# Fitting a nanobody to an acidic surface of ureidoglycolate hydrolase

A surface that mixes carboxylates with hydrophobic patches poses a chemical problem: a binder must cover the nonpolar groups without stranding the neighbouring charges away from water. Bacterial ureidoglycolate hydrolase presented such a site to a nanobody. All structures and binding outcomes described here were computed, not measured.

Target sequence: MRTIKAQKLTAEAFSKYGAFYNLVEPAGNALGSFFNDKVALPVSGNVPVTFSSLVTEKADKMIVNSAEYHNYTGEGILPLDGDVVIHVAPPTKDPVPELTEAFVVPKGTVVKLNTGVWHLGPMPVEEDVVHVLIVLPERVYANDCYVVDYPEEDWIEIEL

Starting nanobody: EVQLAESGGGLVEPGGSLRLSCAASGRLFRRNAFGWGRQAPGKQRELVATITSDGSTSYVDSVKGRFTISRDNAKNTVYLQMNSLKPEDTAVYYCNAGQQYRGRLQILSWGQGTQVTVSS

The predicted pose of the binder on its target:
């Protein structure tokens, strides 16, 4: 089983997958106290964008055994009460597990995944349970979610 | 995190029955999926049976009609009833837990395993 290390979120490492911003310690240009337009979520169509809660439980080992992507939206991810790991890969036609990278997303930092990016997670780093805000158009799980399960030879363990 | 403890393994003659139990801990038992896998000597671990949070089950072909997975949410326990046992069912049987995330299973843990031996 291949092993990868979870990386720190930096613009250099993450820019090909999306964007991120620390909402709790904001920096950069602002309109007074409003730090405007830092992370933008691209959405196609007329469906409502929803704010959903994901309850995620810490695993003994962080295993990448599948990935998904969305064709008509990015994805917003915001850990509310603990750090999480996400895994991502470039938006290729078929997944290339060898290109998988993992990132620690600190609580209070919002992540946007670009449309088409292969991904799954989030997985808690330290807390047994973490609550995560997920921002997606409604019913994406029914109409814009394309999943591949990896054969065991392609499984990846993420280490901190 | 989820911790799992298997019991109920042992030696049985061909055609016999055993019931495996898996006591699970964790705050989210009702939301978790569970399964049983097995590993025979010199072979890779194979998943044998799964049960989702809503009670839907699946089995590999080699055990269909002979094995039944079930769960008791009040006792945080998962069972594998094994009937019509064959020598090829000899293996260490492992309980596993996974969390269901948007229709997908993220692996949480495996138990330590319990030995099942089918021989005359």
């Amino acid at each position: 089983m291949r092993t990868i290390k979870a990386q720190k979120l930096t613009a250099e490492a993450f820019s090909k997958y999306g964007a991120f911003y620390n909402l709790v310690e904001p920096a950069g240009n602002a309109l007074g106290s409003f730090f405007n337009d830092k992370v933008a979520l691209p959405v196609s169509g007329n469906v409502p964008v929803t704010f959903s809660s994901l309850v995620t439980e810490k695993a003994d080992k962080m295993i990448v055994n599948s990935a998904e992507y969305h064709n008509y939206t990015g994805e917003g991810i915001l850990p509310l009460d603990g750090d999480v790991v996400i895994h991502v890969a470039p938006p290729t036609k078929d997944p290339v597990p060898e290109l998988t990278e993992a990132f620690v997303v600190p609580k209070g930092t919002v992540v946007k995944l670009n449309t088409g990016v292969w991904h799954l997670g989030p997985m808690p780093v330290e807390e047994d349970v973490v609550h995560v805000l997920i921002v997606l158009p409604e019913r994406v799980y029914a109409n814009d979610c394309y999943v591949v399960d990896y054969p065991e030879e392609d499984w990846i363990e993420i280490e901190l | 995190e989820v911790q799992l403890a298997e019991s109920g393994g042992g030696l049985v003659e061909p055609g016999g029955s055993l019931r495996l139990s898996c006591a699970a801990s964790g705050r989210l038992f009702r939301r978790n999926a569970f399964g049983w896998g097995r590993q025979a000597p010199g072979k890779q671990r194979e998943l044998v049976a799964t049960i989702t949070s809503d009670g839907s089950t699946s089995y590999v072909d080699s055990v269909k009609g002979r094995f039944t997975i079930s769960r008791d949410n009040a006792k945080n326990t998962v069972y594998l009833q094994m009937n019509s046992l064959k020598p090829e069912d000899t293996a260490v049987y492992y309980c596993n837990a996974g969390q269901q995330y948007r229709g997908r299973l993220q692996i949480l843990s495996w138990g330590q395993g319990t030995q099942v031996t089918v021989s005359s």

Numbering is sequential along each chain and follows no antibody scheme. Initially, CDR1 lay against target E57 and V129, while CDR3 reached the E57–D60 stretch, the hydrophobic L54 and L120, and the acidic E68 and E75. Each variant was made from the template, meaning the best nanobody so far.

## 1. L28K, R104Y, Q106V and I107K

Together, L28K, R104Y, Q106V and I107K weakened predicted binding and were not kept. Binder L28 had rested against target E57 and V129, and binder I107 against N65 and W155. Lysines may have suited those packing roles poorly, but the variant could not be placed reliably and no mutation was isolated.

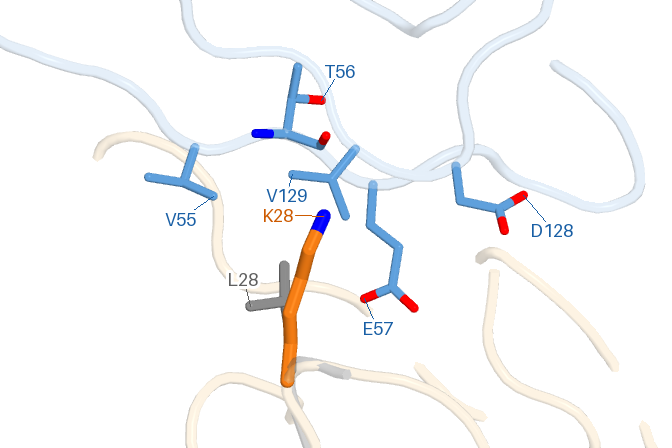
L28K overlaid on the template's pose near target E57 and V129, with the old side chain gray, the new one orange and target residues blue. The close-ups each come from a single predicted structure, whose polar contacts are dashed; some don't hold up in repeat predictions, and the text doesn't count them.

## 2. R27N, R31D, R104L and L108Y

Predicted affinity was also lower with R27N, R31D, R104L and L108Y, so the starting template stood. The mutations removed positive charge facing an acidic site and enlarged binder L108, which had fitted against target E57 and A59. Either change could have mattered, as the modelled complex was too uncertain to distinguish them.

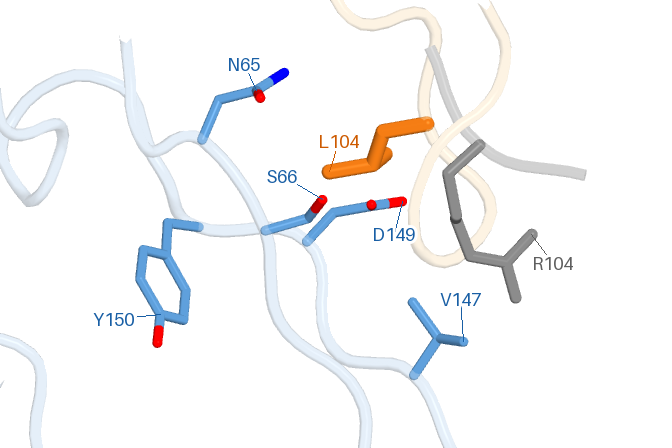
R104L superimposed on the template's pose beside target V147 and D149.

## 3. G98F

G98F strengthened the modelled interaction and entered the template. Neither glycine nor phenylalanine at this CDR3 position made a persistent target contact, and some packing was lost, between binder Q99 and target E57 and between binder Y101 and target G121. The contacts therefore did not explain the gain, although replacing a flexible glycine may have steadied the base of the loop.

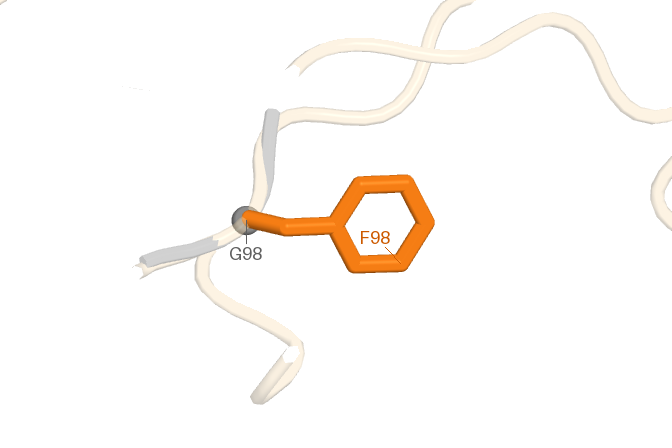
G98F, with no target residue near enough to be drawn.

## 4. R27Q, N32Y, Y101L and L108F

Combining R27Q, N32Y, Y101L and L108F made predicted binding far weaker, and the variant was dropped. In the template, binder N32 hydrogen-bonded to target E57, binder Y101 covered target L54 and L120, and binder L108 lay against target E57 and A59. Any of these contacts may have suffered, but no dependable arrangement emerged to show which.

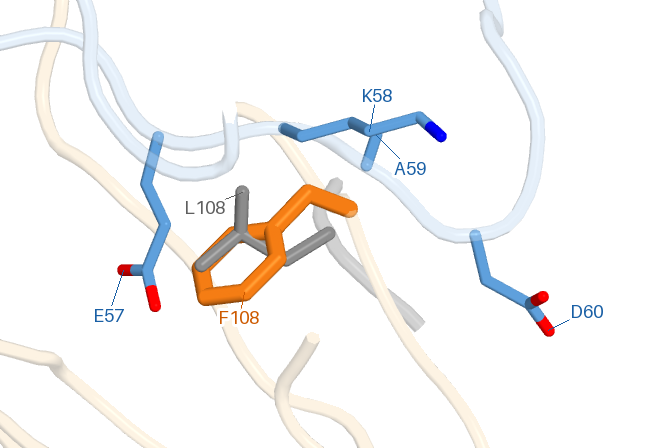
L108F laid onto the template's pose alongside target E57 through D60.

## 5. R102G

R102G left predicted affinity essentially unchanged and was not adopted. The binder lost its salt bridge to target E68, while its Y101 regained contact with target G121. This arginine thus appeared dispensable, perhaps because the bridge did little more than repay the cost of ordering and desolvating a long side chain.

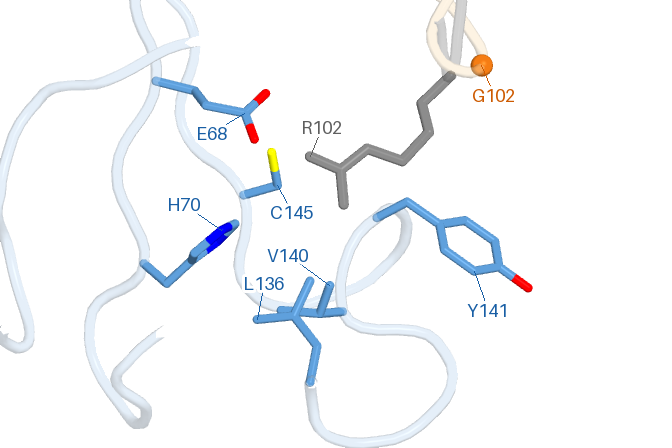
R102G near target E68, H70 and Y141.

## 6. L108Y

On its own, L108Y lowered predicted affinity sharply and was rejected. The binder's leucine had combined packing against target E57 and A59 with a main-chain hydrogen bond to target D60. With tyrosine, the nanobody had no well-defined placement, suggesting that a larger, rigid side chain could not fit where the backbones met.

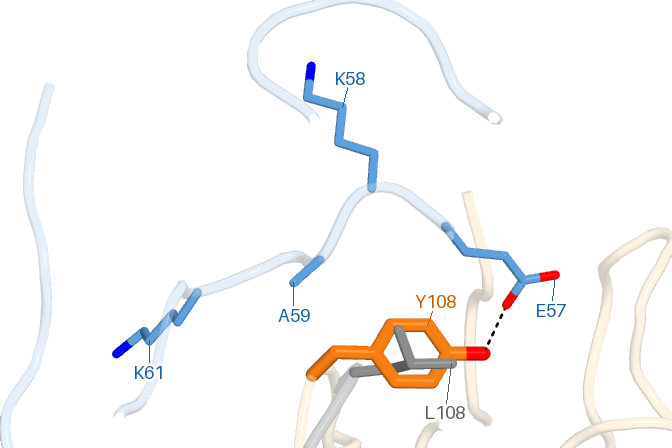
L108Y beside target E57, K58, A59 and K61.

## 7. N32V

N32V was expected to hurt binding, and the template kept its asparagine. That CDR1 amide had hydrogen-bonded to target E57, whereas valine, lacking a side-chain donor, only grazed it. Elsewhere, binder Q106 gained a hydrogen bond to the backbone of target G121, and binder E1 approached the like-charged target D128. Leaving target E57 without this polar partner was a plausible cause.

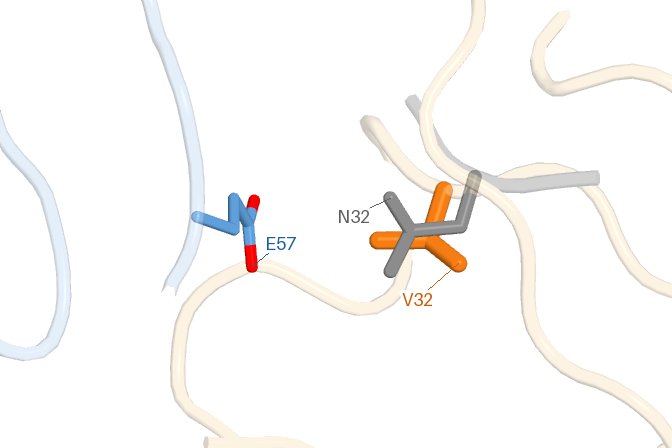
N32V next to target E57.

## 8. N32P, R102Y, I107H and S109D

The modelled interaction became much weaker with N32P, R102Y, I107H and S109D, leaving the template as it was. Proline removed the binder's side-chain donor to target E57, and aspartate introduced negative charge where serine had touched target D60. Without a trustworthy model of the complex, the loss could not be apportioned among the mutations.

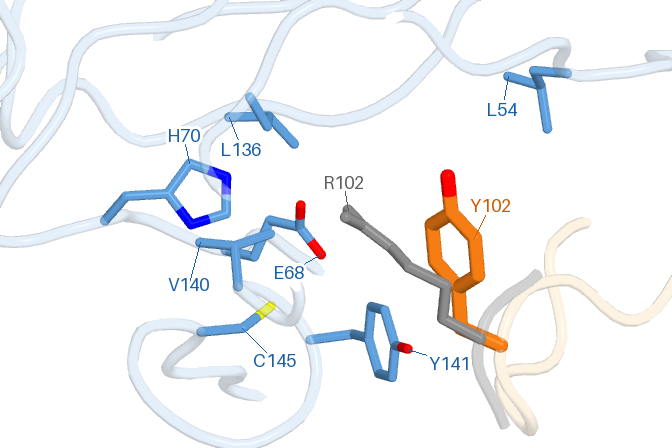
R102Y among target L54, E68, H70 and Y141.

## 9. I107H

I107H alone raised predicted affinity and was carried forward. Isoleucine had leaned on target N65 and W155; histidine instead hydrogen-bonded to target D60. The backbone of binder W110 also gained a bond to that aspartate, although binder Q99 lost its packing against target T56. Better pairing of the carboxylate probably accounted for the benefit, which had been hidden among the other mutations of variant 8.

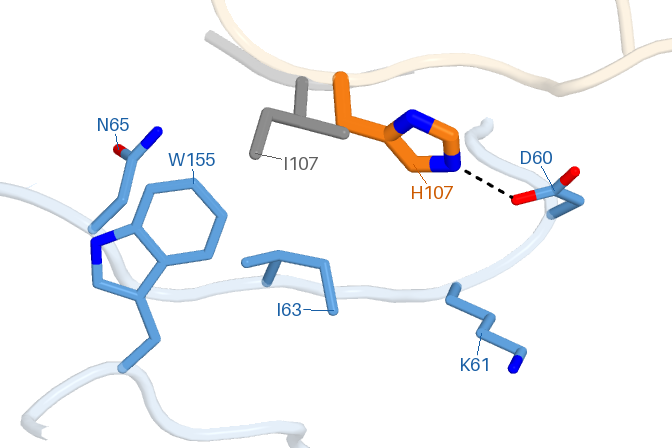
I107H with target D60, I63, N65 and W155.

## 10. Y101K, R102G, G103P and R104S

Predicted binding was stronger with Y101K, R102G, G103P and R104S, and all four joined the template. Previously, binder R102 had formed salt bridges with target E68 and E75. The new K101 took these over while keeping the tyrosine's contact with target L54, a dual role suited to a hydrocarbon chain ending in a charge. Binder G102 made no lasting contact, but P103 settled against target Y141, C145 and V147, where glycine had made none.

At position 104, arginine's contact with target V147 and salt bridge to D149 gave way to serine's hydrogen bond to E68 and contact with L120. Elsewhere, binder framework residue R45 paired with target E152, and binder Q99 bonded to the backbone of target V55, while contacts with target D128 and V129 were lost. The loop seemed to have redistributed its tasks, and no single mutation could be credited.

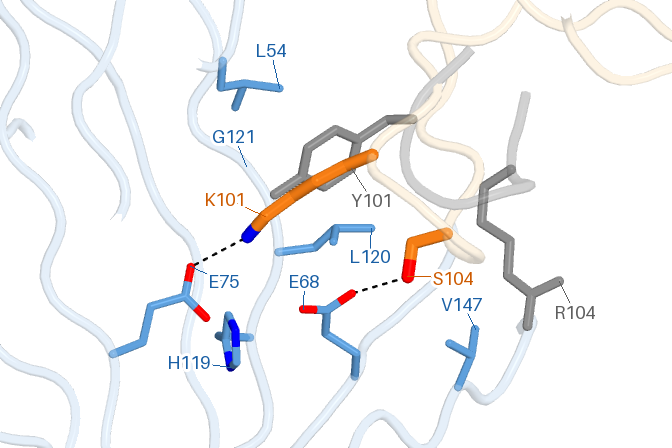
Y101K and R104S amid target L54, E68, E75 and L120.

## 11. Q99Y

Q99Y gave lower predicted affinity and was discarded. Glutamine had hydrogen-bonded to the backbone of target V55 and E57. Tyrosine lay along target L54, V55 and T56 without those bonds, suggesting that broader packing could not replace an amide matched to the strand's backbone.

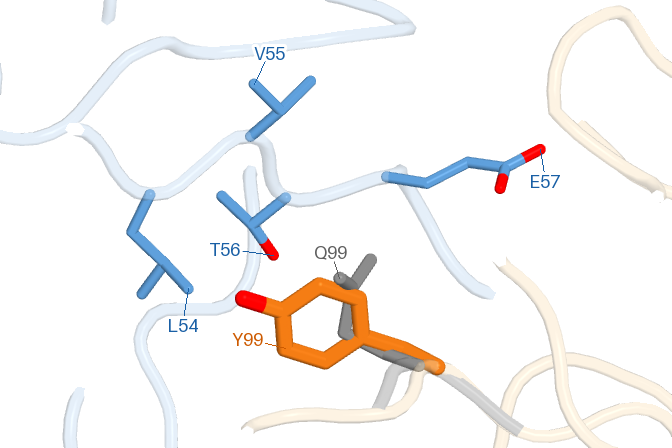
Q99Y along target L54 through E57.

## 12. G26S

With G26S, predicted binding stayed about the same, and the template was retained. Serine added a hydrogen bond from CDR1 to target E57, where glycine had no stable contact. That carboxylate already had a partner in binder N32, so the new bond may simply have replaced one to water.

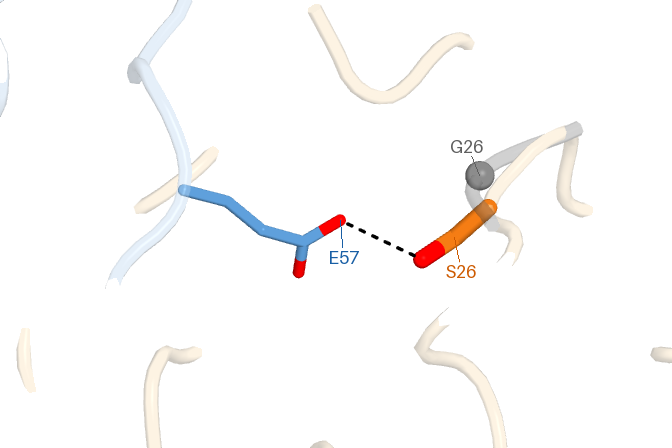
G26S beside target E57.

## 13. L108Q

L108Q was expected to hurt binding severely and was not retained. Leucine's fit against target E57 and A59 gave way to a complex with no reliable geometry. Because glutamine is close to leucine in size, bulk alone could not explain this position's sensitivity; nonpolar character probably mattered as well.

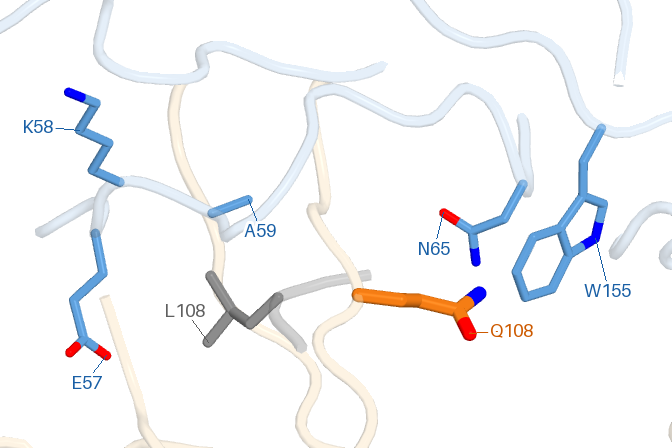
L108Q overlaid on the template's pose near target E57, A59 and W155.

## 14. G26V, R27N, F98W and Q106L

G26V, R27N, F98W and Q106L together made little difference to predicted affinity and were not carried forward. Binder N27 hydrogen-bonded to target E57 and lay against V129, which arginine had only skimmed. Binder L106 exchanged glutamine's bond to the target G121 backbone for packing against L120 and G121, while binder V26 and W98 scarcely reached the target. Losses elsewhere, including the bond from binder Q99 to target V55, may have offset the gains.

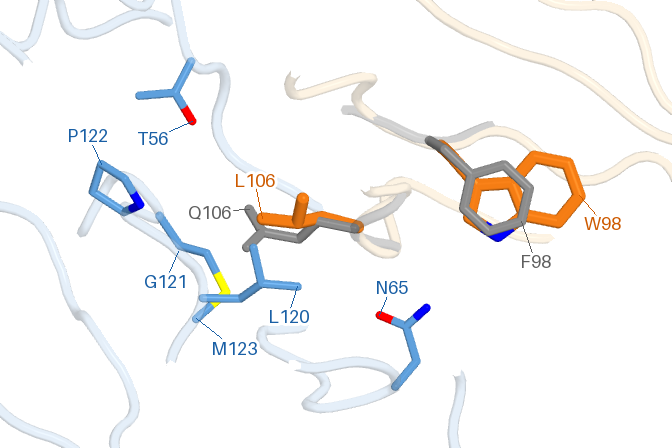
Q106L and F98W with target N65, L120, G121 and M123.

## 15. N32K

The modelled interaction held steady with N32K, so the template did not change. A salt bridge to target E57 replaced the hydrogen bond. Read alongside N32V, this suggested that the position needed a polar partner for the carboxylate but gained little from a full charge.

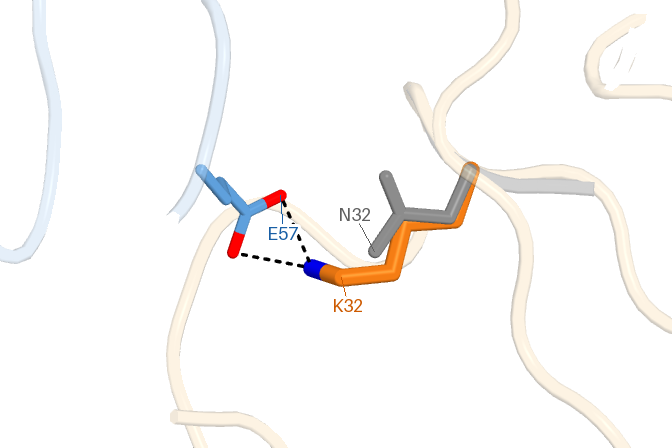
N32K near target E57.

## 16. L28I, R31G, L108I and S109D

Introducing L28I, R31G, L108I and S109D weakened predicted binding, and the variant was set aside. Binder I28 lost leucine's contact with target E57, binder I108 merely brushed target A59, and binder D109 sat near the like-charged target D60. Hydrogen bonds to that target aspartate from binder positions 107, 108 and 110 disappeared. Charge repulsion and isoleucine's branching close to the backbone were both plausible causes, though neither was tested alone.

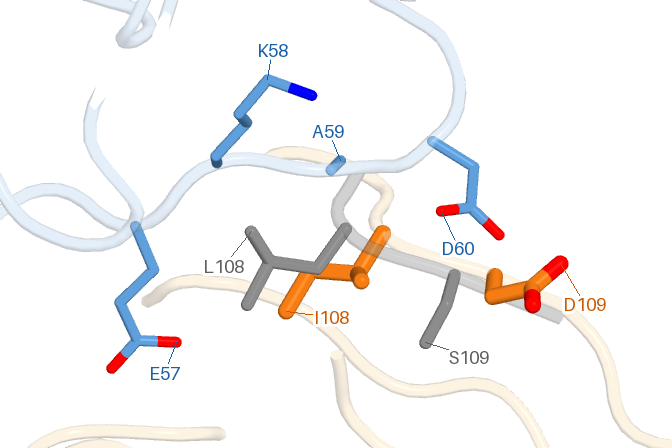
L108I and S109D alongside target E57 through D60.

## 17. Q106M

Q106M was about neutral for predicted affinity, and the template kept glutamine. Methionine rested against target L120 and G121, replacing a hydrogen bond to the G121 backbone and contact with M123. As in variant 14, nonpolar packing appeared to be a fair exchange for the polar contact.

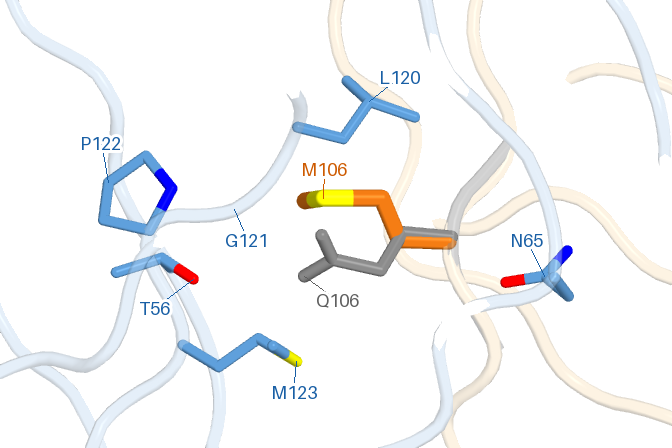
Q106M beside target L120 through M123.

## The final design and the preferences of the site

The best design was variant 10, which carried G98F, Y101K, R102G, G103P, R104S and I107H, all in CDR3. Its predicted binding was far stronger than that of the starting nanobody, and its interface was modelled with confidence.

Final nanobody: EVQLAESGGGLVEPGGSLRLSCAASGRLFRRNAFGWGRQAPGKQRELVATITSDGSTSYVDSVKGRFTISRDNAKNTVYLQMNSLKPEDTAVYYCNAFQQKGPSLQHLSWGQGTQVTVSS

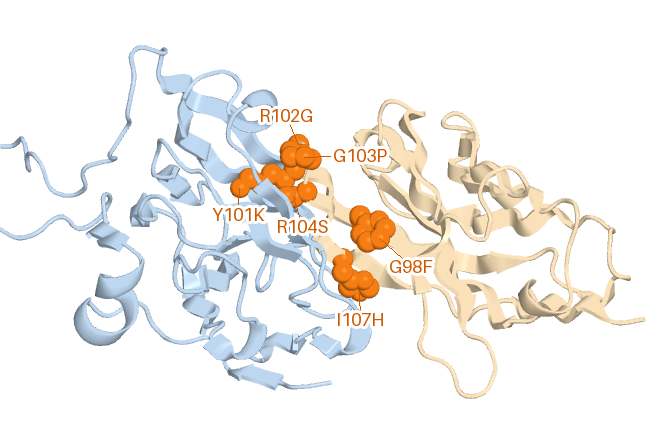
The whole final complex, with the target pale blue, the binder pale orange and side chains that differ from the start as orange spheres.

The predictions favored a binder that closely followed target V55 through D60. Leucine at binder position 108 appeared central, since every variant replacing it fared worse. Around it, the preferred residues were glutamine at 99 to bond to the target backbone, histidine at 107 for target D60, and a donor such as asparagine or lysine at 32 for target E57.

Elsewhere in CDR3, the favored combination, tested only as a group, had lysine at 101 for target E68 and E75, glycine at 102, proline at 103 for the patch around target Y141, and a small hydroxyl side chain at 104. Phenylalanine was preferred to glycine at 98 despite scant target contact, while 106 accepted glutamine or methionine.

The predictions argued against aromatic or polar replacements at 108, tyrosine at 99 and valine at 32. Less certainly, they disfavored an acid at 109 beside target D60. Additional contacts to target E57 brought no evident gain in modelled affinity once that carboxylate had a partner.